Nanobody substitutions against TolA

Target, TolA from Xanthomonadaceae (possibly a single domain): MTAAAATAQPTAGQGGTNTDLSAKYAAAIQQKVLAQWVRPPSVPPGQKCSINIRQLPGGTVMEAKVAPGCPYDEAGQRSIEAAVLSAQPLPYRGFESVFQRNLTFVFTPQD

Starting nanobody, with residues numbered sequentially along the chain: QVQLVESGGGLVQPGRSLRLSCAASGYTISNSVLAWYRQAPGKQRELVASISPKGLEYYADSVKGRFTISRDNGKNTVYLQMNSLKPEDTAVYYCNVPEGSYWGQGTQVTVSS

In silico complex, binder last:
Amino acid sequence: MTAAAATAQPTAGQGGTNTDLSAKYAAAIQQKVLAQWVRPPSVPPGQKCSINIRQLPGGTVMEAKVAPGCPYDEAGQRSIEAAVLSAQPLPYRGFESVFQRNLTFVFTPQD
Amino acid sequence: QVQLVESGGGLVQPGRSLRLSCAASGYTISNSVLAWYRQAPGKQRELVASISPKGLEYYADSVKGRFTISRDNGKNTVYLQMNSLKPEDTAVYYCNVPEGSYWGQGTQVTVSS
Repeated sequence: MTAAAATAQPTAGQGGTNTDLSAKYAAAIQQKVLAQWVRPPSVPPGQKCSINIRQLPGGTVMEAKVAPGCPYDEAGQRSIEAAVLSAQPLPYRGFESVFQRNLTFVFTPQD
Repeated sequence: QVQLVESGGGLVQPGRSLRLSCAASGYTISNSVLAWYRQAPGKQRELVASISPKGLEYYADSVKGRFTISRDNGKNTVYLQMNSLKPEDTAVYYCNVPEGSYWGQGTQVTVSS
């Protein structure tokens, strides 16, 4: 139980040192992408498919590519690529300090 | 009062697995993004994984392919399955609800031979 005593204060850092900002950034992207996703009937609950996103500062998506091993059919794979592309510009303003050029997301439909 | 309580940490050898749990009380997680962070000694806290209400997951590059975040809304609980653990994964792991800025107290994971 020494971790609590060892981590009593946030570490000072270069701009954007809010410790929960990274999760808010990921959440904003997740929400925007899911708002654009038109899930085909062929994509059943519980099947996972990874998508790799490469973007520019400002949130322009340069590439949205389904990773190898995705169990979705063509309609499913195109739907998640389209959702990412339709969500651009991805959230950027207010997240500059936690911006990531390369992102990995995994679709796991719950229902 | 919102409480997030992590469990499942411990000391394990490299290559082994652990499953962390975070039970929420006073807050219903079903419509919220849930996250796991970690903080190693002398380092800044970093986002490890997050999961949206509809199952879209995010992973940091350092853990993708090895860690899996999941949720059980019926148990009001979020999990982190950590496979193929490395010494670099040694940290205190924190459960977080970004929407409300709620944090758990953390659970220690130590990967050492």

All structures and binding outcomes here are model predictions, and none comes from an experiment.

Step 1. Ser50→Leu/Gly55→His, both in CDR2, is superior to the starting design by the score. Ser50 hydrogen-bonds to target Gln30, whereas leucine rests against helix residues Ala23, Ala26, Ala27 and Gln30. His55 keeps glycine's main-chain pairing with target Thr108, adds contact with Leu34, Trp37, Pro109 and Gln110, and hydrogen-bonds to the Gln110 backbone. Either substitution could account for the gain. The pair is carried forward in the parent sequence, the best design so far.

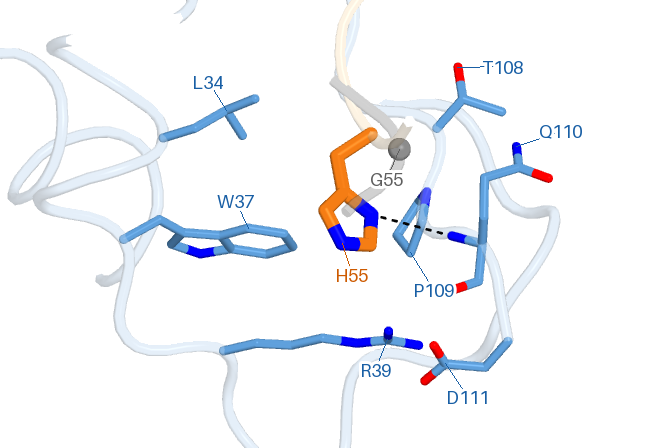
Gly55→His near target Leu34, Trp37 and Thr108 to Gln110, with the old side chain gray, the new one orange and target residues blue. In every panel, a dashed line is a polar contact in that particular model; a bond that most other predictions lack is treated as absent in the text.

Step 2. Leu50→Glu/Ser52→Leu is computed to be strongly unfavorable. The model cannot place this variant reliably, so its contacts are unknown. In the parent, Leu50 lies on an alanine-rich face of the target helix, and Ser52 only grazes target Gln30 and Leu34. Burying a carboxylate there could be costly, as could extra bulk at 52.

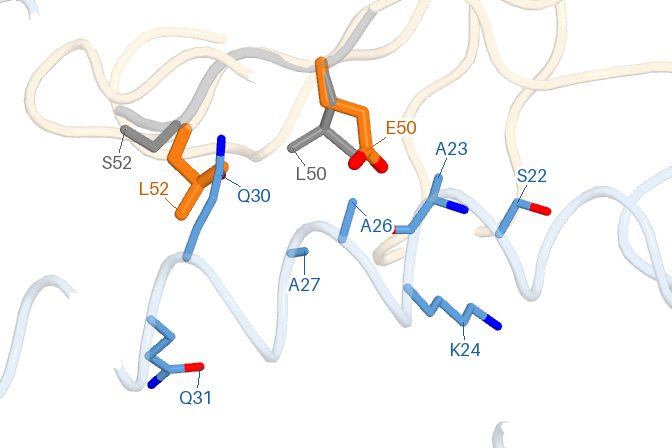
Leu50→Glu/Ser52→Leu overlaid on the parent's pose, near target Ala23, Ala26, Ala27 and Gln30.

Step 3. Thr28→Asn/Tyr58→Phe is superior by the score and becomes the parent sequence. Position 28, in CDR1, makes no stable contact with either side chain. In CDR2, losing the hydroxyl at 58 removes a hydrogen bond to target Gln100, while the ring stays on Ala26 and Phe105 and also meets Leu103. These nonpolar neighbors plausibly suit phenylalanine, although a contribution from Asn28 cannot be excluded.

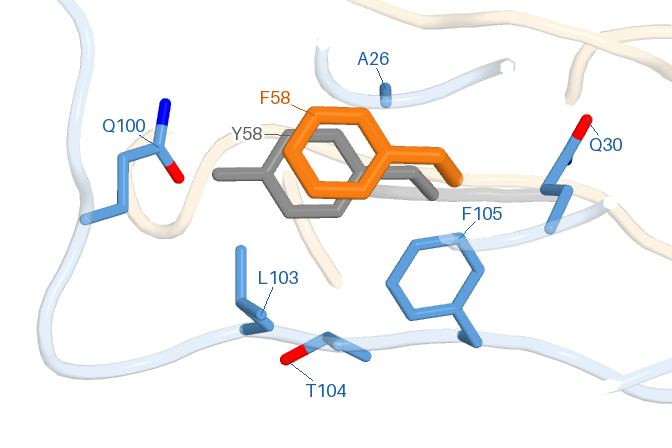
Tyr58→Phe among target Ala26, Gln100, Leu103 and Phe105.

Step 4. His55→Gly is far inferior to the parent by the score, and no dependable binding mode emerges. The substitution removes the imidazole that touches target Leu34, Trp37, Pro109 and Gln110, and it makes the loop more flexible. Glycine supports a defined interface in the starting design, so the need for a side chain here may depend on other binder residues, such as Leu50.

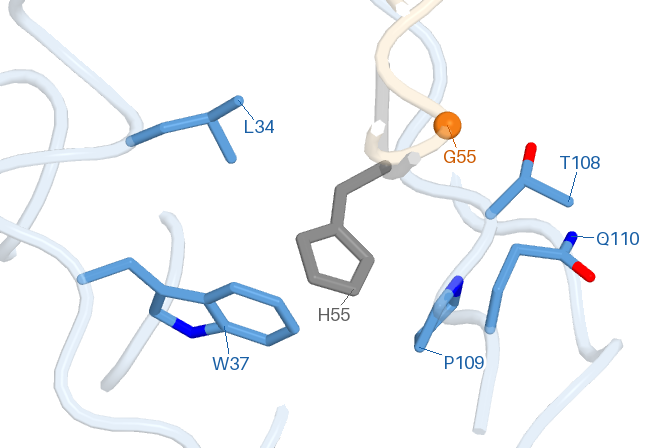
His55→Gly overlaid on the parent's pose, beside target Leu34, Trp37, Pro109 and Gln110.

Step 5. Ile51→His is computed to be highly unfavorable, leaving the binder's placement uncertain. Ile51 has only marginal contact with target Gln30, so the contacts do not explain the loss. This residue usually points into the nanobody core, where a polar ring might disturb the support for CDR2.

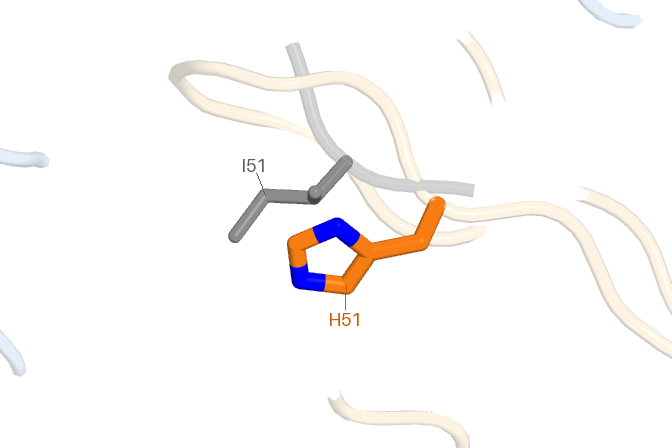
Ile51→His, with no target residue near enough to be drawn.

Step 6. With Leu56→Phe, the design is much inferior by the score. Leu56 in CDR2 sits between the target's helix (Gln30, Val33, Leu34) and strand (Phe107), and its backbone hydrogen-bonds to Gln30. The variant has no reliable docked structure. Phenylalanine is also hydrophobic, which suggests that the difficulty is fitting a larger, flat ring into this groove.

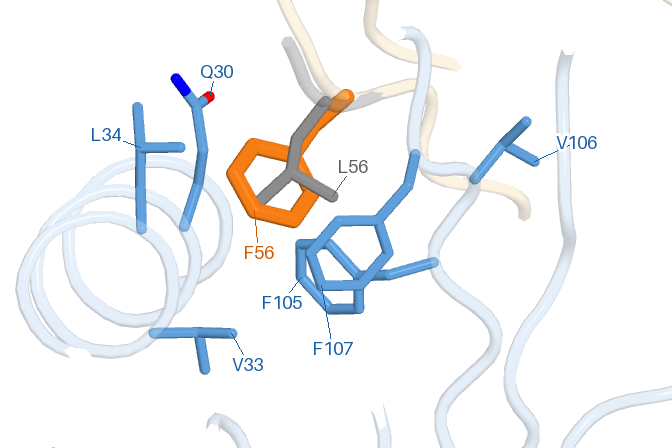
Leu56→Phe beside target Gln30, Val33, Leu34, Phe105 and Phe107.

Step 7. Ala35→Leu, in CDR1, is computed to be very unfavorable. Alanine just reaches target Ala23, and with leucine the model settles on no clear complex. A light contact need not mean spare room: the larger side chain may crowd the helix or neighboring binder residues.

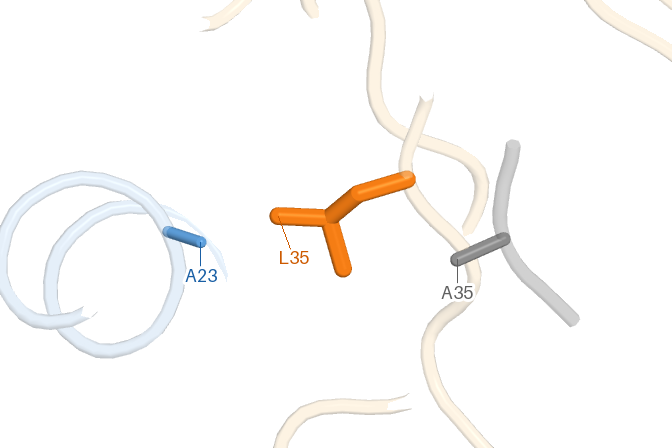
Ala35→Leu opposite target Ala23.

Step 8. The score rates His55→Gly/Phe58→Tyr as far inferior, and the binding geometry is unresolved. Histidine's contacts around target Trp37 and Gln110 are no longer available, and a hydroxyl returns to the ring that lies on Ala26, Leu103 and Phe105. Gly55 alone causes a large loss in step 4, so this says little about tyrosine. The variant differs from the start only by Asn28 and Leu50, which casts some doubt on the leucine.

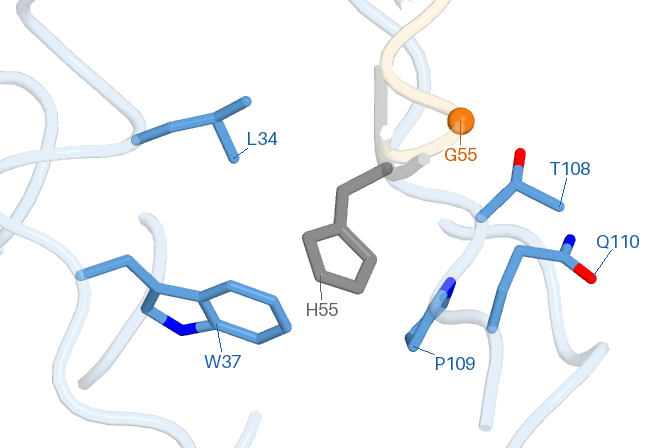
His55→Gly overlaid on the parent's pose, near target Trp37, Thr108 and Gln110.

Step 9. Ser52→Trp is computed to be strongly unfavorable and yields no trustworthy pose. Serine lies at the edge of contact with target Gln30 and Leu34. An indole probably needs more space than the gap between CDR2 and the helix provides.

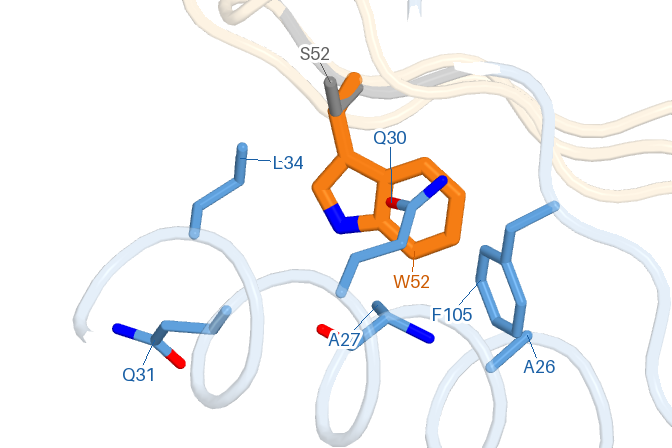
Ser52→Trp overlaid on the parent's pose, near target Ala27, Gln30, Gln31 and Leu34.

Step 10. Leu50→Ser is far superior by the score and gives the new parent sequence. Serine gives up leucine's packing along the helix and restores the hydrogen bond to target Gln30. The rest of CDR2 adjusts: Ser52 now lies against target Gln30, His55 against Thr108 and Leu56 against Phe105. His55 also loses target Leu34, Pro109 and its bond to the Gln110 backbone. A small polar residue at 50 apparently lets the loop seat better. In hindsight, the gain in step 1 probably comes from His55.

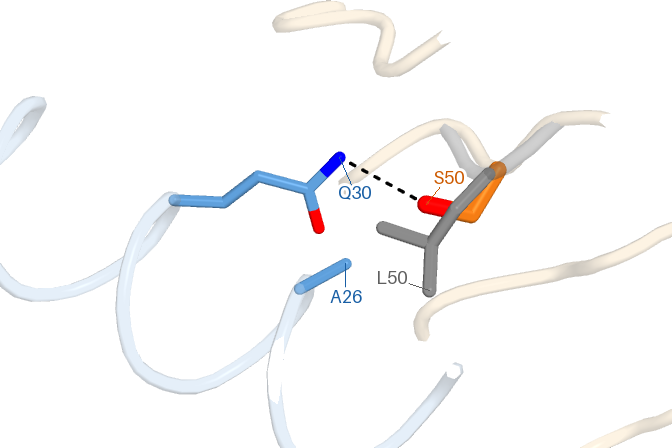
Leu50→Ser beside target Ala26 and Gln30, with the previous binder overlaid on the new pose.

Step 11. His55→Val is much inferior by the score. Valine preserves the main-chain bond to target Thr108, but exchanges histidine's packing on Thr108 and Gln110 for Leu34, Trp37, Phe107 and Pro109. The bond from binder Ser50 to target Gln30 disappears. The branched side chain may pull CDR2 out of position, at a cost the added hydrophobic contact does not repay.

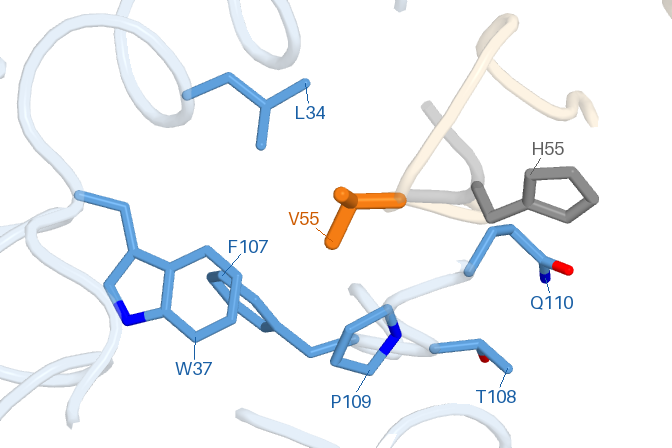
His55→Val among target Leu34, Trp37, Phe107, Thr108 and Pro109.

Step 12. Lys54→Tyr/Ser101→Arg is computed to be highly unfavorable, with no well-defined complex. Lys54 in CDR2 only brushes target Leu34 and Thr108, while Ser101 in CDR3 hydrogen-bonds to Asp20. Arginine could in principle pair with that aspartate, but it is much longer than serine and target Lys24 is nearby. Either substitution may be responsible.

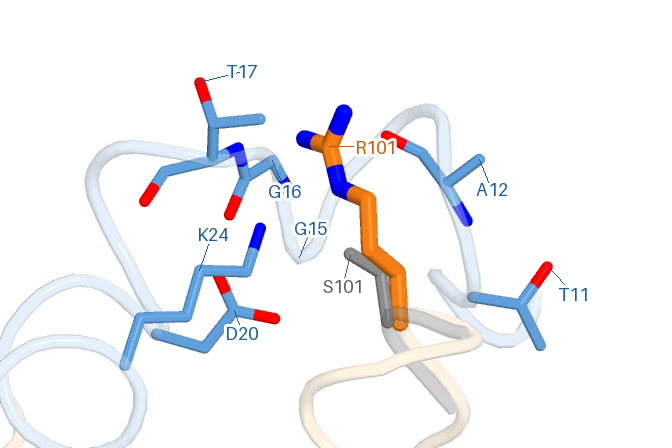
Ser101→Arg overlaid on the parent's pose, near target Thr17, Asp20 and Lys24.

Step 13. Lys54→Met/Pro98→Tyr is far inferior by the score, and the model again fails to dock it convincingly. Pro98 in CDR3 rests on target Ala23 and Lys24, and tyrosine replaces its compact, rigid ring with a bulky one. Methionine removes a charge at the rim of the interface. The two effects cannot be separated.

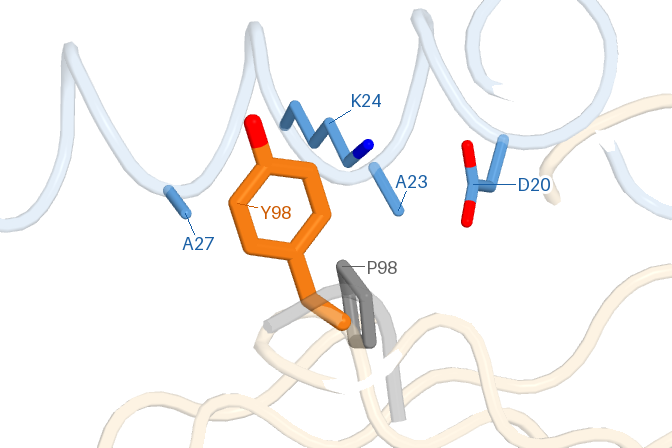
Pro98→Tyr overlaid on the parent's pose, near target Asp20, Ala23, Lys24 and Ala27.

Step 14. Ser52→Leu, now on its own, is computed to be very unfavorable. Serine fits against target Gln30, whereas the leucine variant has no credible placement. Together with the tryptophan result, this suggests a tight site. Leu52 may also be enough to explain step 2, leaving the effect of Glu50 open.

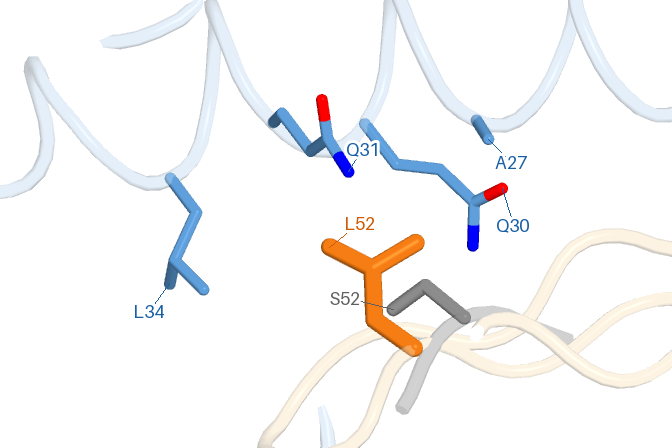
Ser52→Leu near target Ala27, Gln30, Gln31 and Leu34.

Step 15. Tyr59→Asn, in CDR2, is inferior by the score. The main-chain hydrogen bond to target Thr104 survives, but the shorter side chain no longer covers Val106, and binder Glu57 loses its hydrogen bond to target Thr108. The ring likely reinforces the backbone pairing along this strand.

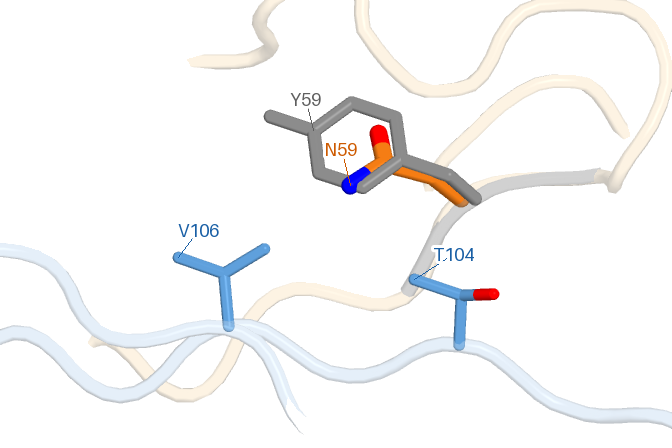
Tyr59→Asn beside target Thr104 and Val106.

Step 16. Leu56→Trp is computed to be strongly unfavorable. Tryptophan still contacts target Gln30, Val33, Phe105 and Phe107, but Leu34 and the backbone bond to Gln30 are lost. Binder Ser50 also loses its bond to Gln30, and His55 its pairing and packing with target Thr108. New contacts from framework Tyr37 to target Thr19 do not compensate. As with phenylalanine, the ring seems too large for the groove.

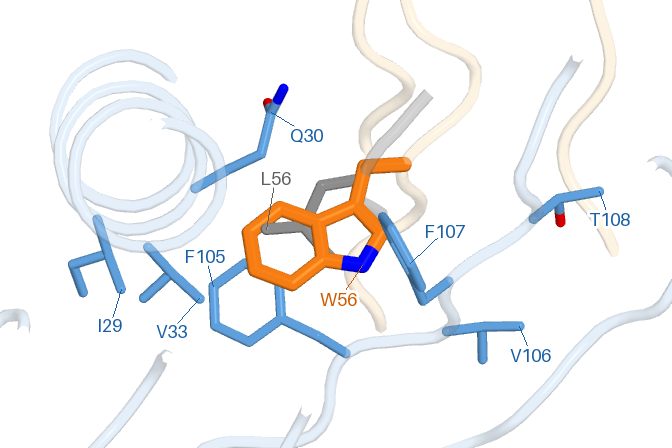
Leu56→Trp among target Gln30, Val33, Phe105 and Phe107.

Step 17. Ser52→Thr/Glu57→Asn is much inferior by the score, and its binding mode is undetermined. Glu57 in CDR2 forms a salt bridge with target Lys48, pairs with and packs on Val106, and hydrogen-bonds to Thr108. Neutral asparagine cannot make the salt bridge, while threonine adds a methyl group beside target Gln30. Both are plausible causes.

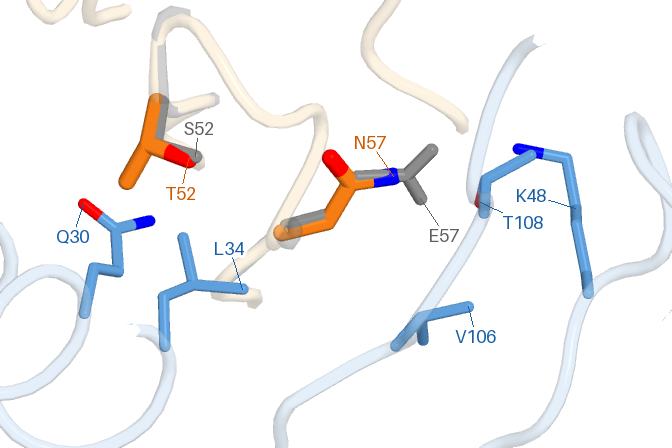
Ser52→Thr/Glu57→Asn overlaid on the parent's pose, near target Gln30, Lys48, Val106 and Thr108.

Step 18. Tyr59→Arg/Asn96→Leu is computed to be highly unfavorable. Arginine retains the contacts with target Thr104 and Val106 but brings a positive charge close to Lys48. In CDR3, Leu96 presses on target Asp20, which asparagine hardly reaches. Binder Tyr37 gains bonds to the target backbone at Thr19 and Ser22, while Glu57 loses its bond to target Thr108 and Pro98 its contact with Lys24. Charge repulsion and a nonpolar group against aspartate could each contribute.

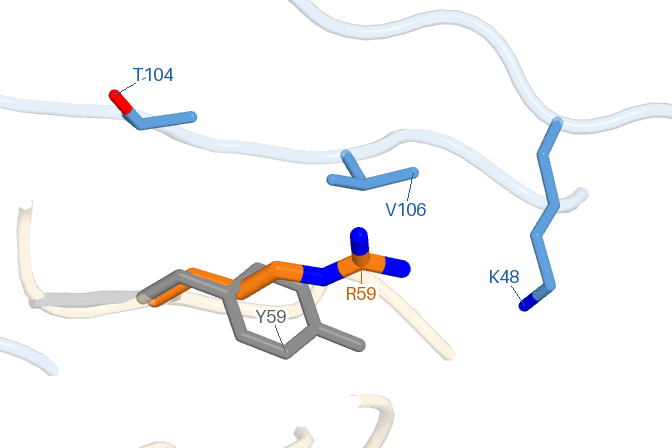
Tyr59→Arg near target Lys48, Thr104 and Val106.

Step 19. By the score, Tyr59→Phe/Pro98→Leu is far inferior. Phe59 keeps target Thr104 and Val106, Leu98 keeps Ala23 and Lys24, and only the packing of binder Tyr37 on target Asp20 is lost. The contacts do little to explain so large a drop. Proline's restraint on CDR3 or the tyrosine hydroxyl may matter.

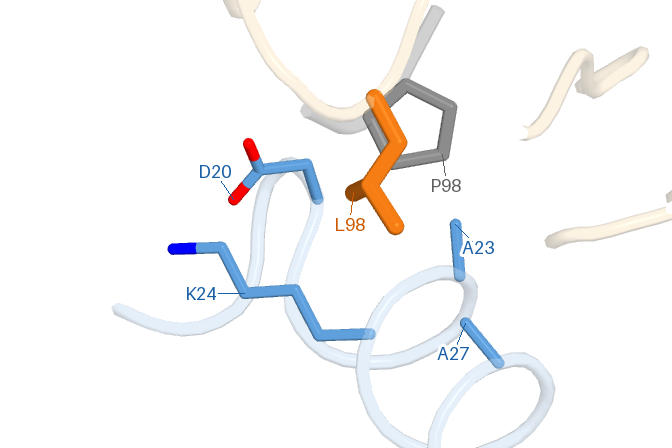
Pro98→Leu near target Asp20, Ala23, Lys24 and Ala27.

The best design overall comes from step 10 and carries Thr28→Asn/Gly55→His/Tyr58→Phe. It is far superior to the start by the score, and its interface is predicted with confidence.

Final sequence: QVQLVESGGGLVQPGRSLRLSCAASGYNISNSVLAWYRQAPGKQRELVASISPKHLEFYADSVKGRFTISRDNGKNTVYLQMNSLKPEDTAVYYCNVPEGSYWGQGTQVTVSS

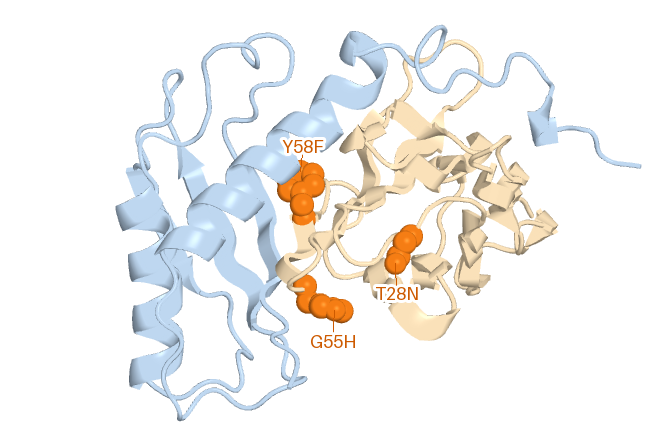
The final complex, with the target pale blue, the binder pale orange and side chains that differ from the start as orange spheres.

The predictions favor a binder whose CDR2 spans TolA's helix and adjacent strand, with the backbones of His55, Glu57 and Tyr59 pairing with target Thr108, Val106 and Thr104. They favor small serines at 50 and 52 beside target Gln30, histidine over glycine or valine at 55, and leucine at 56 in the hydrophobic groove. Tyr59 covers target Val106. Support for an acidic residue at 57 facing target Lys48, and for Phe58 on Ala26 and Phe105, is less direct because both are changed only in pairs.

Binder Val33, Tyr37, Leu47, Pro98, Ser101 and Trp103 hold the helix between target Thr19 and Ala27, and Lys64 bonds to target Asn52 and Thr104. The predictions disfavor extra bulk at binder positions 35, 50, 52 and 56, histidine at 51 and, more tentatively, replacing Pro98 or placing a positive charge near target Lys48. Predicted binding appears to depend more on preserving the fit and hydrogen bonds of CDR2 than on adding hydrophobic contact.